Side-chain replacements in a nanobody against a Nitrospinota helix-turn-helix protein

The starting design was a nanobody (VHH) of 119 residues, modelled against a helix and the neighbouring loops of a DNA binding HTH domain-containing protein from Nitrospinota. The target sequence may represent just one domain of that protein.

Target: MRKYRPESKPGDQAIVVSKTDQVLDGDSGVLPDDELRRMEHHNLLKALQQTRWQVAGSGGAAELLGIKPTTLASRIKKMNIKKPS

Starting design: QVKLEESGGGLVQAGRSLRLSCAASEHLDDLIMVGWFRQAPGKERESVAVIITGIDTASYADSVKGRFTISRDNAKKTLYLQMNSLKPEDTAVYYCAANSPDEPDFTSWGQGTQVTVSS

The predicted pose of the binder on its target:
Amino acid sequence: MRKYRPESKPGDQAIVVSKTDQVLDGDSGVLPDDELRRMEHHNLLKALQQTRWQVAGSGGAAELLGIKPTTLASRIKKMNIKKPS
Amino acid sequence: QVKLEESGGGLVQAGRSLRLSCAASEHLDDLIMVGWFRQAPGKERESVAVIITGIDTASYADSVKGRFTISRDNAKKTLYLQMNSLKPEDTAVYYCAANSPDEPDFTSWGQGTQVTVSS
């Protein structure tokens, strides 16, 4: 059976569902912007933690992330990332 | 654009210490990165030490770790480099540099101060 059975009504539930629908829906490839920002924030924190908050230089987080140290420093400030006490 | 002016260079014997200062036209916490670079005769300019102002951490070149300390006084708009256990290899012109918001890299540079370490 093709599961893709059409939903009941084309306008009311389907649209709402389709906005969030599918399992992730078959919309699994497209993420909301705030989720992408959270993923980026988390990834930057991971890189900082793994490099003991060294941003520049050999073994630093910028090198690990594949970006310039000035780019990473700018992102840190824009996202208001702070080193834990 | 921030203006930077270095001072404190000079001739010093190996094993001794020297402290460099860099006066800035803006508060350093308004900048993204601030740091010291150096260029020895016949060599490319290299990073010595930088501060990432947003998280107040420093990064150092391997050749100076444990001997040099970068610091700042934001109220006085001044960046410092304390250089201990100096070696002849530290002989260079030292530059203060800064990266401001929305700039892709270090675009503000001082005129440099000469440090000469004699054996």

Residues are numbered sequentially along each chain, not by an antibody scheme. In the binder's CDR1 loop, Ile32 and Met33 lay along the target helix between Pro69 and Lys77, while Asp29 and Leu31 made backbone hydrogen bonds to that lysine. In CDR2, Ile52, Ile55 and Ser59 together covered target Trp53, Val55, Ala56, Ala73 and Ile76. In CDR3, Asn99, Pro104 and Phe106 gathered around target Thr70.

All structures and outcomes described here were predicted by computation, and none was checked by experiment. Each design was made by replacing binder residues in the best design so far, and was then compared with it.

1. The first design carried Ile55→Tyr in CDR2, where the isoleucine rested against target Trp53 and Ile76. Predicted affinity was lower, and the starting design was kept. The variant could not be placed reliably on the target, so its contacts were unknown. A large aromatic ring may have fitted this hydrophobic patch less well than a compact aliphatic side chain.

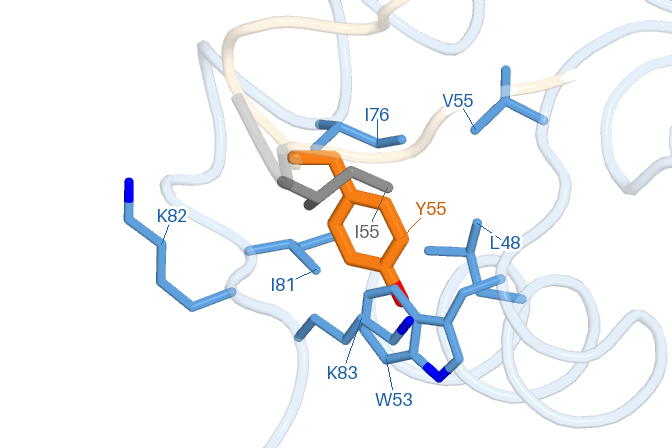
Ile55→Tyr overlaid on the earlier pose near target Trp53, Val55 and Ile76, with the old side chain gray, the new one orange and target residues blue. Each close-up shows one of several predicted models, with close polar atoms joined by dashes; the discussion ignores those that don't recur across predictions.

2. In CDR1, Met33→Glu altered a side chain that lay across target Pro69, Thr70 and Ala73. The replacement was expected to hurt and was dropped. No dependable pose emerged, but a carboxylate is costly to strip of water, and these uncharged neighbours probably offered little in return.

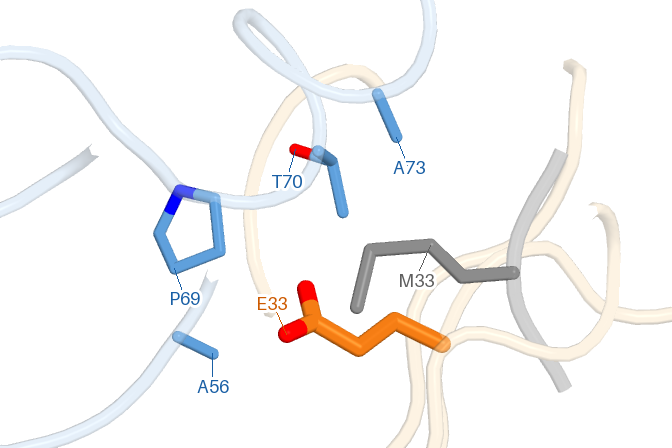
Met33→Glu beside target Pro69, Thr70 and Ala73.

3. Asp29→Glu in CDR1 was combined with Thr53→Asp in CDR2. The backbone of Asp29 had hydrogen-bonded to target Lys77, which Thr53 only grazed. This design was inferior by the score, and its position on the target was uncertain. Extra negative charge near a lysine was apparently not enough to help, although the effects of the two replacements could not be separated.

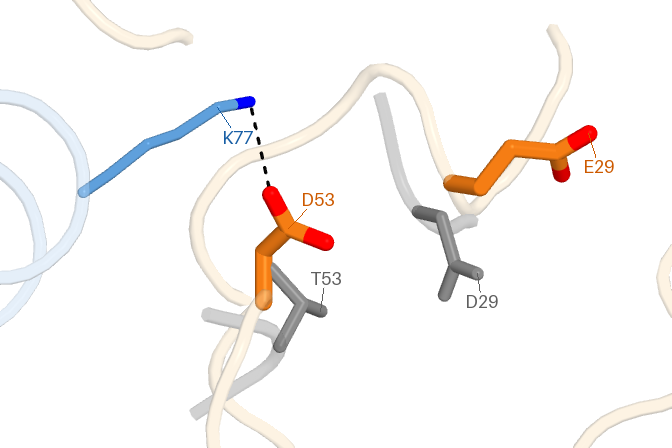
Asp29→Glu and Thr53→Asp with target Lys77.

4. Asp105→Thr changed a CDR3 residue in marginal contact with target Lys68 and Thr70. The result was expected to be a weaker binder, so the aspartate stayed. There was no trustworthy pose to inspect. One possible cause was lost attraction to the lysine, since opposite charges interact even without close packing.

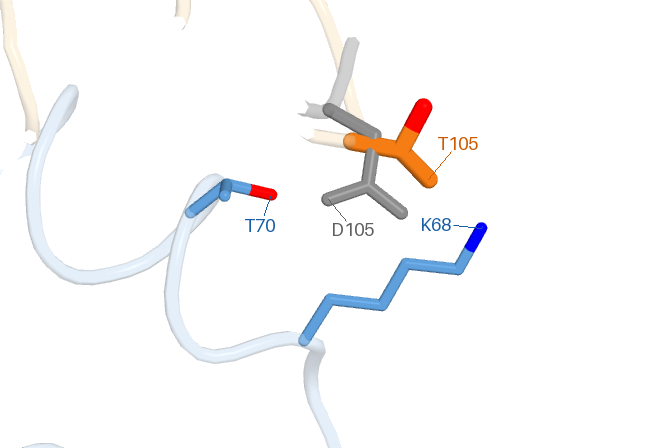
Asp105→Thr near target Lys68 and Thr70.

5. Ile55→His put a smaller ring than tyrosine in place of the isoleucine that touched target Trp53 and Ile76. Predicted affinity fell below that of the starting design, and the binding geometry was unresolved. Together with design 1, this suggested that flat, partly polar rings suited the patch less well than a branched hydrocarbon.

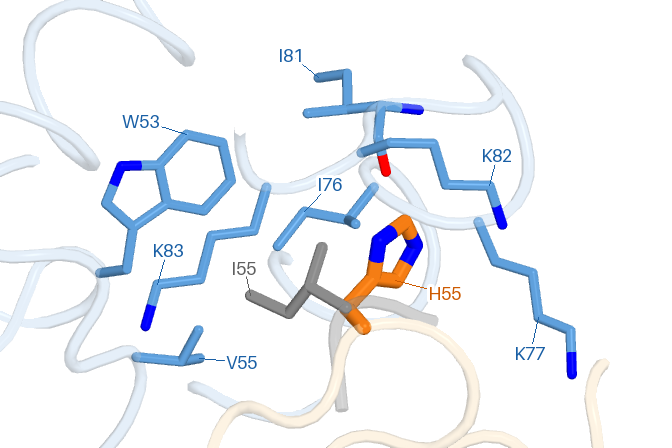
Ile55→His superimposed on the earlier pose, among target Trp53, Val55, Ile76 and Lys82.

6. Gly54→Leu added a side chain where CDR2 brushed past target Ile81 and Lys82. By the score, the design was inferior, and it was set aside. No reliable contacts were available to explain this. Glycine takes little room and permits backbone angles that strain other residues, and either property may have mattered.

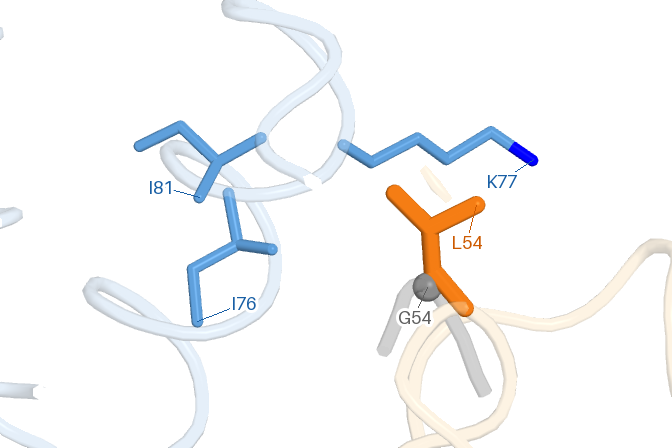
Gly54→Leu with target Ile76, Lys77 and Ile81.

7. Two CDR1 replacements came together, Leu31→Trp and Met33→His. Leu31 had bonded through its backbone to target Lys77, and Met33 had covered target Pro69, Thr70 and Ala73. The pair was expected to hurt, and the complex had no well-defined arrangement. The bulky tryptophan might have disturbed the loop, or histidine might have been a poor substitute for flexible, nonpolar methionine.

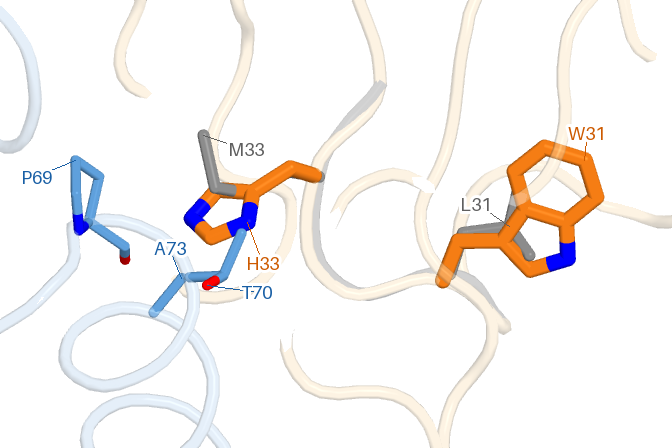
Leu31→Trp and Met33→His overlaid on the earlier pose, with target Pro69, Thr70 and Ala73.

8. Met33→Glu was tried with Thr57→Val in CDR2. The methionine sat against target Pro69, Thr70 and Ala73, whereas the threonine scarcely reached target Trp53 and Lys83. Predicted affinity was lower, and neither replacement was kept. The pose was uncertain, but the glutamate had been unfavourable alone and could have accounted for the result. The valine's own effect remained unknown.

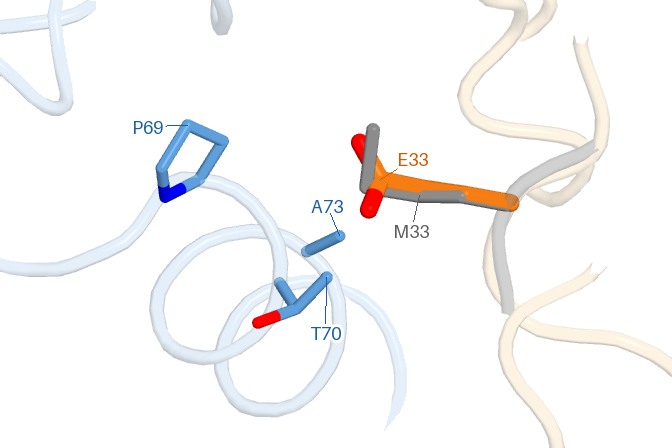
Met33→Glu placed on the earlier pose beside target Pro69, Thr70 and Ala73.

9. The next design joined Ile32→Leu in CDR1 to Ser59→Arg in CDR2. Ile32 had leaned on target Ala73, Ser74 and Lys77, and Ser59 on target Ala56. It was expected to be a weaker binder and could not be positioned with confidence. Leucine's different branching may have matched the helix less well, or the long, positive arginine may have been awkward against a lysine-rich site.

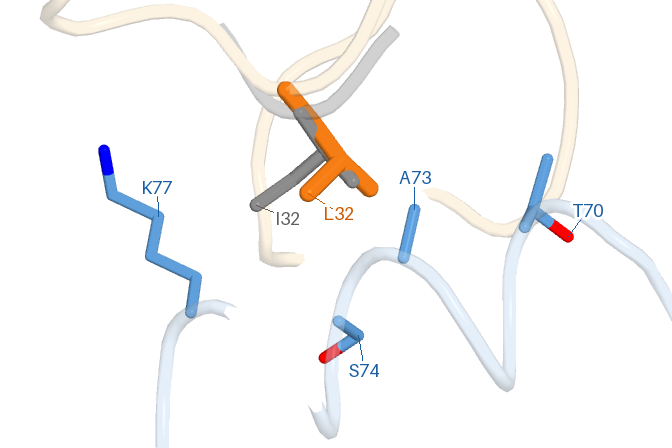
Ile32→Leu against target Ala73, Ser74 and Lys77.

10. Ile32→Thr was made alone, at the same contact with target Ala73, Ser74 and Lys77. Predicted affinity was about unchanged, and the starting design remained the best design so far. No firm pose was obtained. Threonine shares isoleucine's branch at the β-carbon, which may have preserved enough of the shape despite the added polarity.

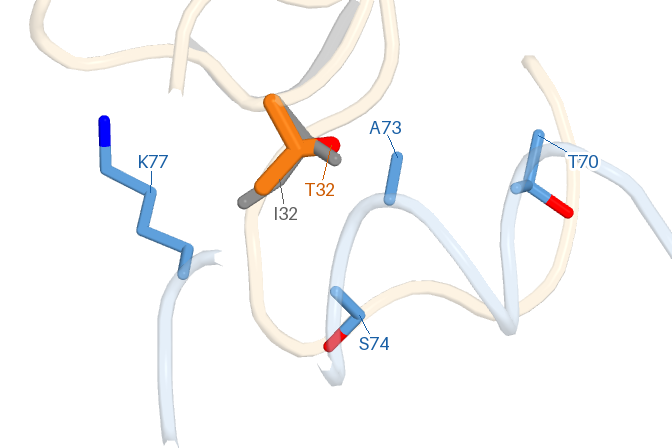
Ile32→Thr alongside target Ala73, Ser74 and Lys77.

11. In CDR3, Asn99→Met was paired with Pro104→Asp. Asn99 had touched target Thr70, and the backbone of Pro104 had hydrogen-bonded to it. Predicted affinity was far higher, and this became the best design so far. Both new residues kept those contacts, while the backbone bonds from binder Asp29 and Leu31 to target Lys77 disappeared. These changes did not explain so large a gain. Methionine may have fitted the threonine's methyl group better, or aspartate may have relaxed the loop and complemented the site's positive charge, but neither was tested alone.

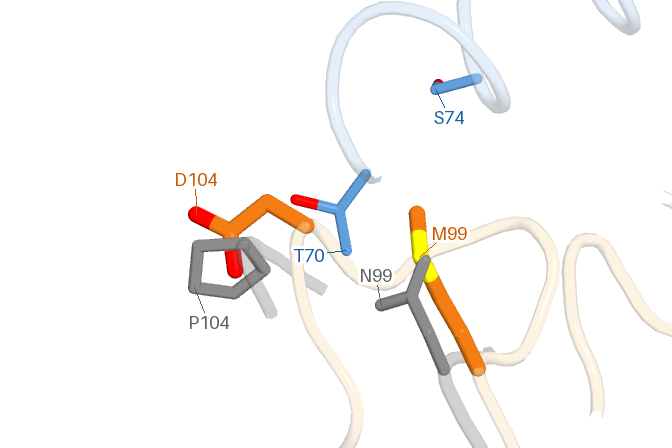
Asn99→Met and Pro104→Asp with target Thr70 and Ser74.

12. On this new background came Met33→Ile and Ser59→Ala. Met33 now contacted target Thr70 and Ala73, while Ser59 rested on target Ala56 and hydrogen-bonded to the backbone of target Val55 and Ala56. The design was inferior by the score and was discarded. Ile33 kept the methionine's partners, but Ala59 made no lasting contact. Binder Asp29 and Thr53 gained hydrogen bonds to target Lys77, whereas binder Ile55 and Phe106 lost touch with target Lys82 and Thr70, respectively. Removal of the serine hydroxyl was a plausible cause, though not an isolated one.

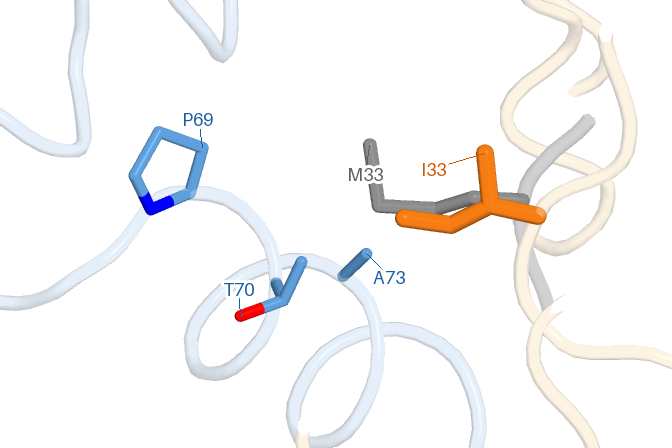
Met33→Ile next to target Pro69, Thr70 and Ala73.

13. Gly54→Asp and Met99→Tyr altered the glycine that skirted target Ile81 and Lys82 and the methionine that lay on target Thr70. Together they were expected to hurt greatly, and no credible pose remained. As in design 6, position 54 may have tolerated a side chain poorly. A rigid ring at position 99 could also have crowded the helix.

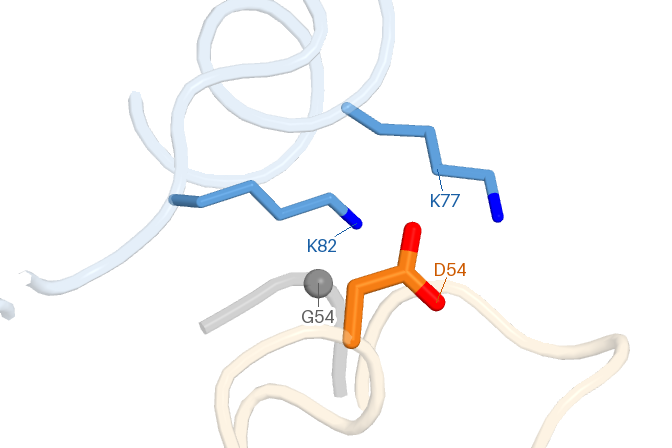
Gly54→Asp superimposed on the earlier pose near target Lys77 and Lys82.

14. Ile55→Tyr was combined with Ser59→Glu. The isoleucine touched target Trp53, Ile76 and Lys82, and the serine bonded to the target backbone at Val55 and Ala56. Predicted affinity was far lower, leaving design 11 in place. The new contacts could not be established. Tyrosine had already been unfavourable alone, and glutamate, longer than serine and lacking its hydroxyl donor, may have added to the loss.

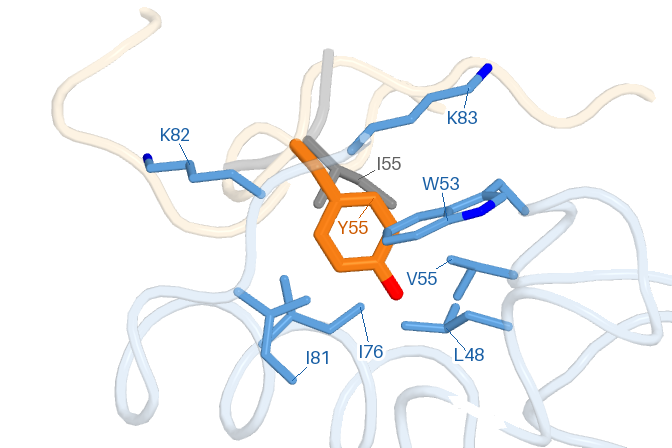
Ile55→Tyr overlaid on the earlier pose, with target Trp53, Val55, Ile76 and Lys82.

15. Ser59→Thr added a methyl group to the residue that hydrogen-bonded to the backbone of target Val55 and Ala56. This design was expected to be a weaker binder, so serine was retained. Thr59 lost the hydrogen bonds and only skimmed target Ala56, and binder Ile55 parted from target Lys82. A hydroxyl alone seemed insufficient, perhaps because the extra methyl kept it from approaching the backbone.

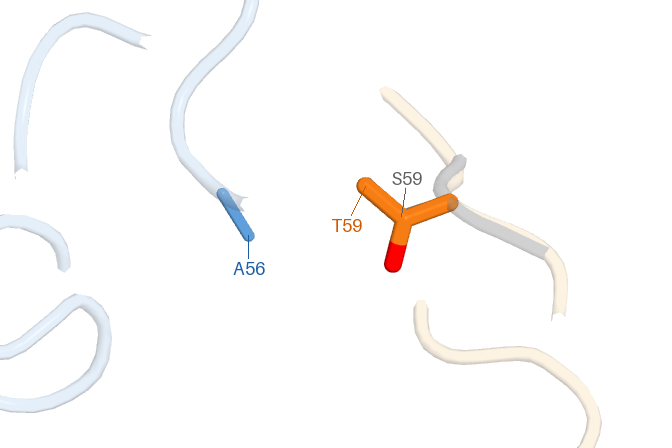
Ser59→Thr beside target Ala56, with the old binder laid onto the new pose.

16. Thr53→Val exchanged a hydroxyl for a methyl at a CDR2 position that had no persistent contact with the target. The design was superior by the score and became the best design so far. Val53 made no regular contact either, and binder Ile52 lost its contact with target Ala73, so the interface offered no clear explanation. The valine may have acted indirectly, through the shape or internal packing of the loop.

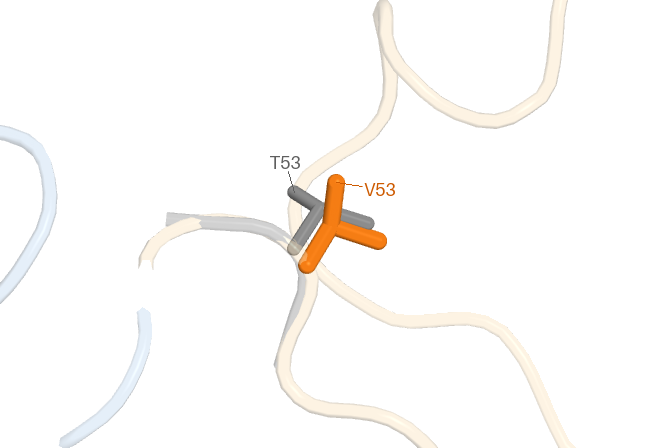
Thr53→Val, with no target residue near enough to be drawn.

17. With Val53 in place, Ile52→Thr changed the adjacent residue, which lay against target Val55. Predicted affinity was higher, and the replacement was kept. Thr52 touched both Val55 and Ala73 of the target. No hydrogen bond to the target appeared for its hydroxyl, so the benefit may have come from a smaller branched side chain letting the loop sit closer.

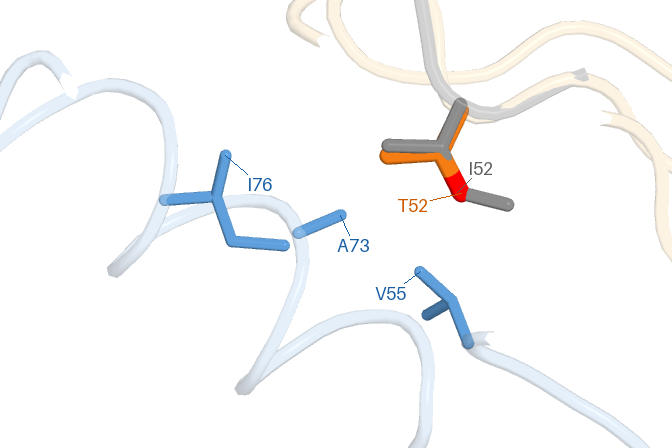
Ile52→Thr among target Val55, Ala73 and Ile76.

Design 17 was the best overall. It carried Ile52→Thr, Thr53→Val, Asn99→Met and Pro104→Asp, its interface was predicted with confidence, and it was expected to be a far stronger binder than the starting design.

Final design: QVKLEESGGGLVQAGRSLRLSCAASEHLDDLIMVGWFRQAPGKERESVAVITVGIDTASYADSVKGRFTISRDNAKKTLYLQMNSLKPEDTAVYYCAAMSPDEDDFTSWGQGTQVTVSS

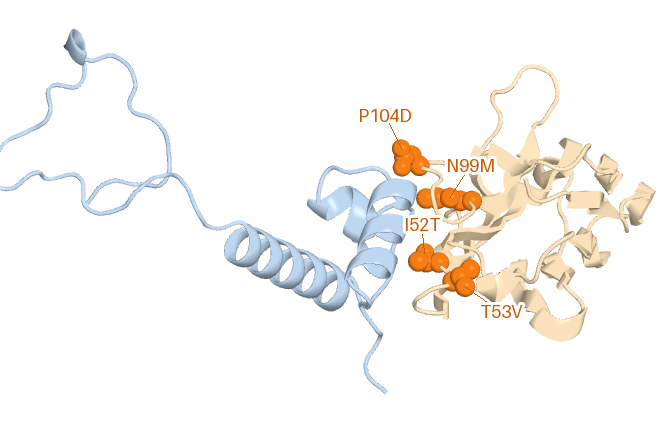
The whole final complex, with the target pale blue, the binder pale orange and the side chains that differ from the start shown as orange spheres.

Against this target, the predictions favoured a largely nonpolar cover for the helix. Binder Met33, Met99 and Phe106 surrounded target Thr70, to which the backbone of Asp104 was hydrogen-bonded, and the largest gain came from Met99 and Asp104 as a pair. Binder Ile32 lay on target Ala73 and Lys77, although threonine had served about as well in the starting design. An acidic residue was preferred at binder position 105, where aspartate formed a salt bridge with target Lys68 in the final model.

In CDR2, the predictions favoured compact side chains: Thr52 against target Val55 and Ala73, valine at position 53 without direct contact, and aliphatic Ile55 against target Trp53, Ile76 and Lys82. Position 59 was best served by serine, with its hydrogen bond to the backbone of target Ala56. Single replacements argued against rings at binder position 55, a negative charge at 33, bulk at 54, loss of the acid at 105 and even one extra methyl group at 59.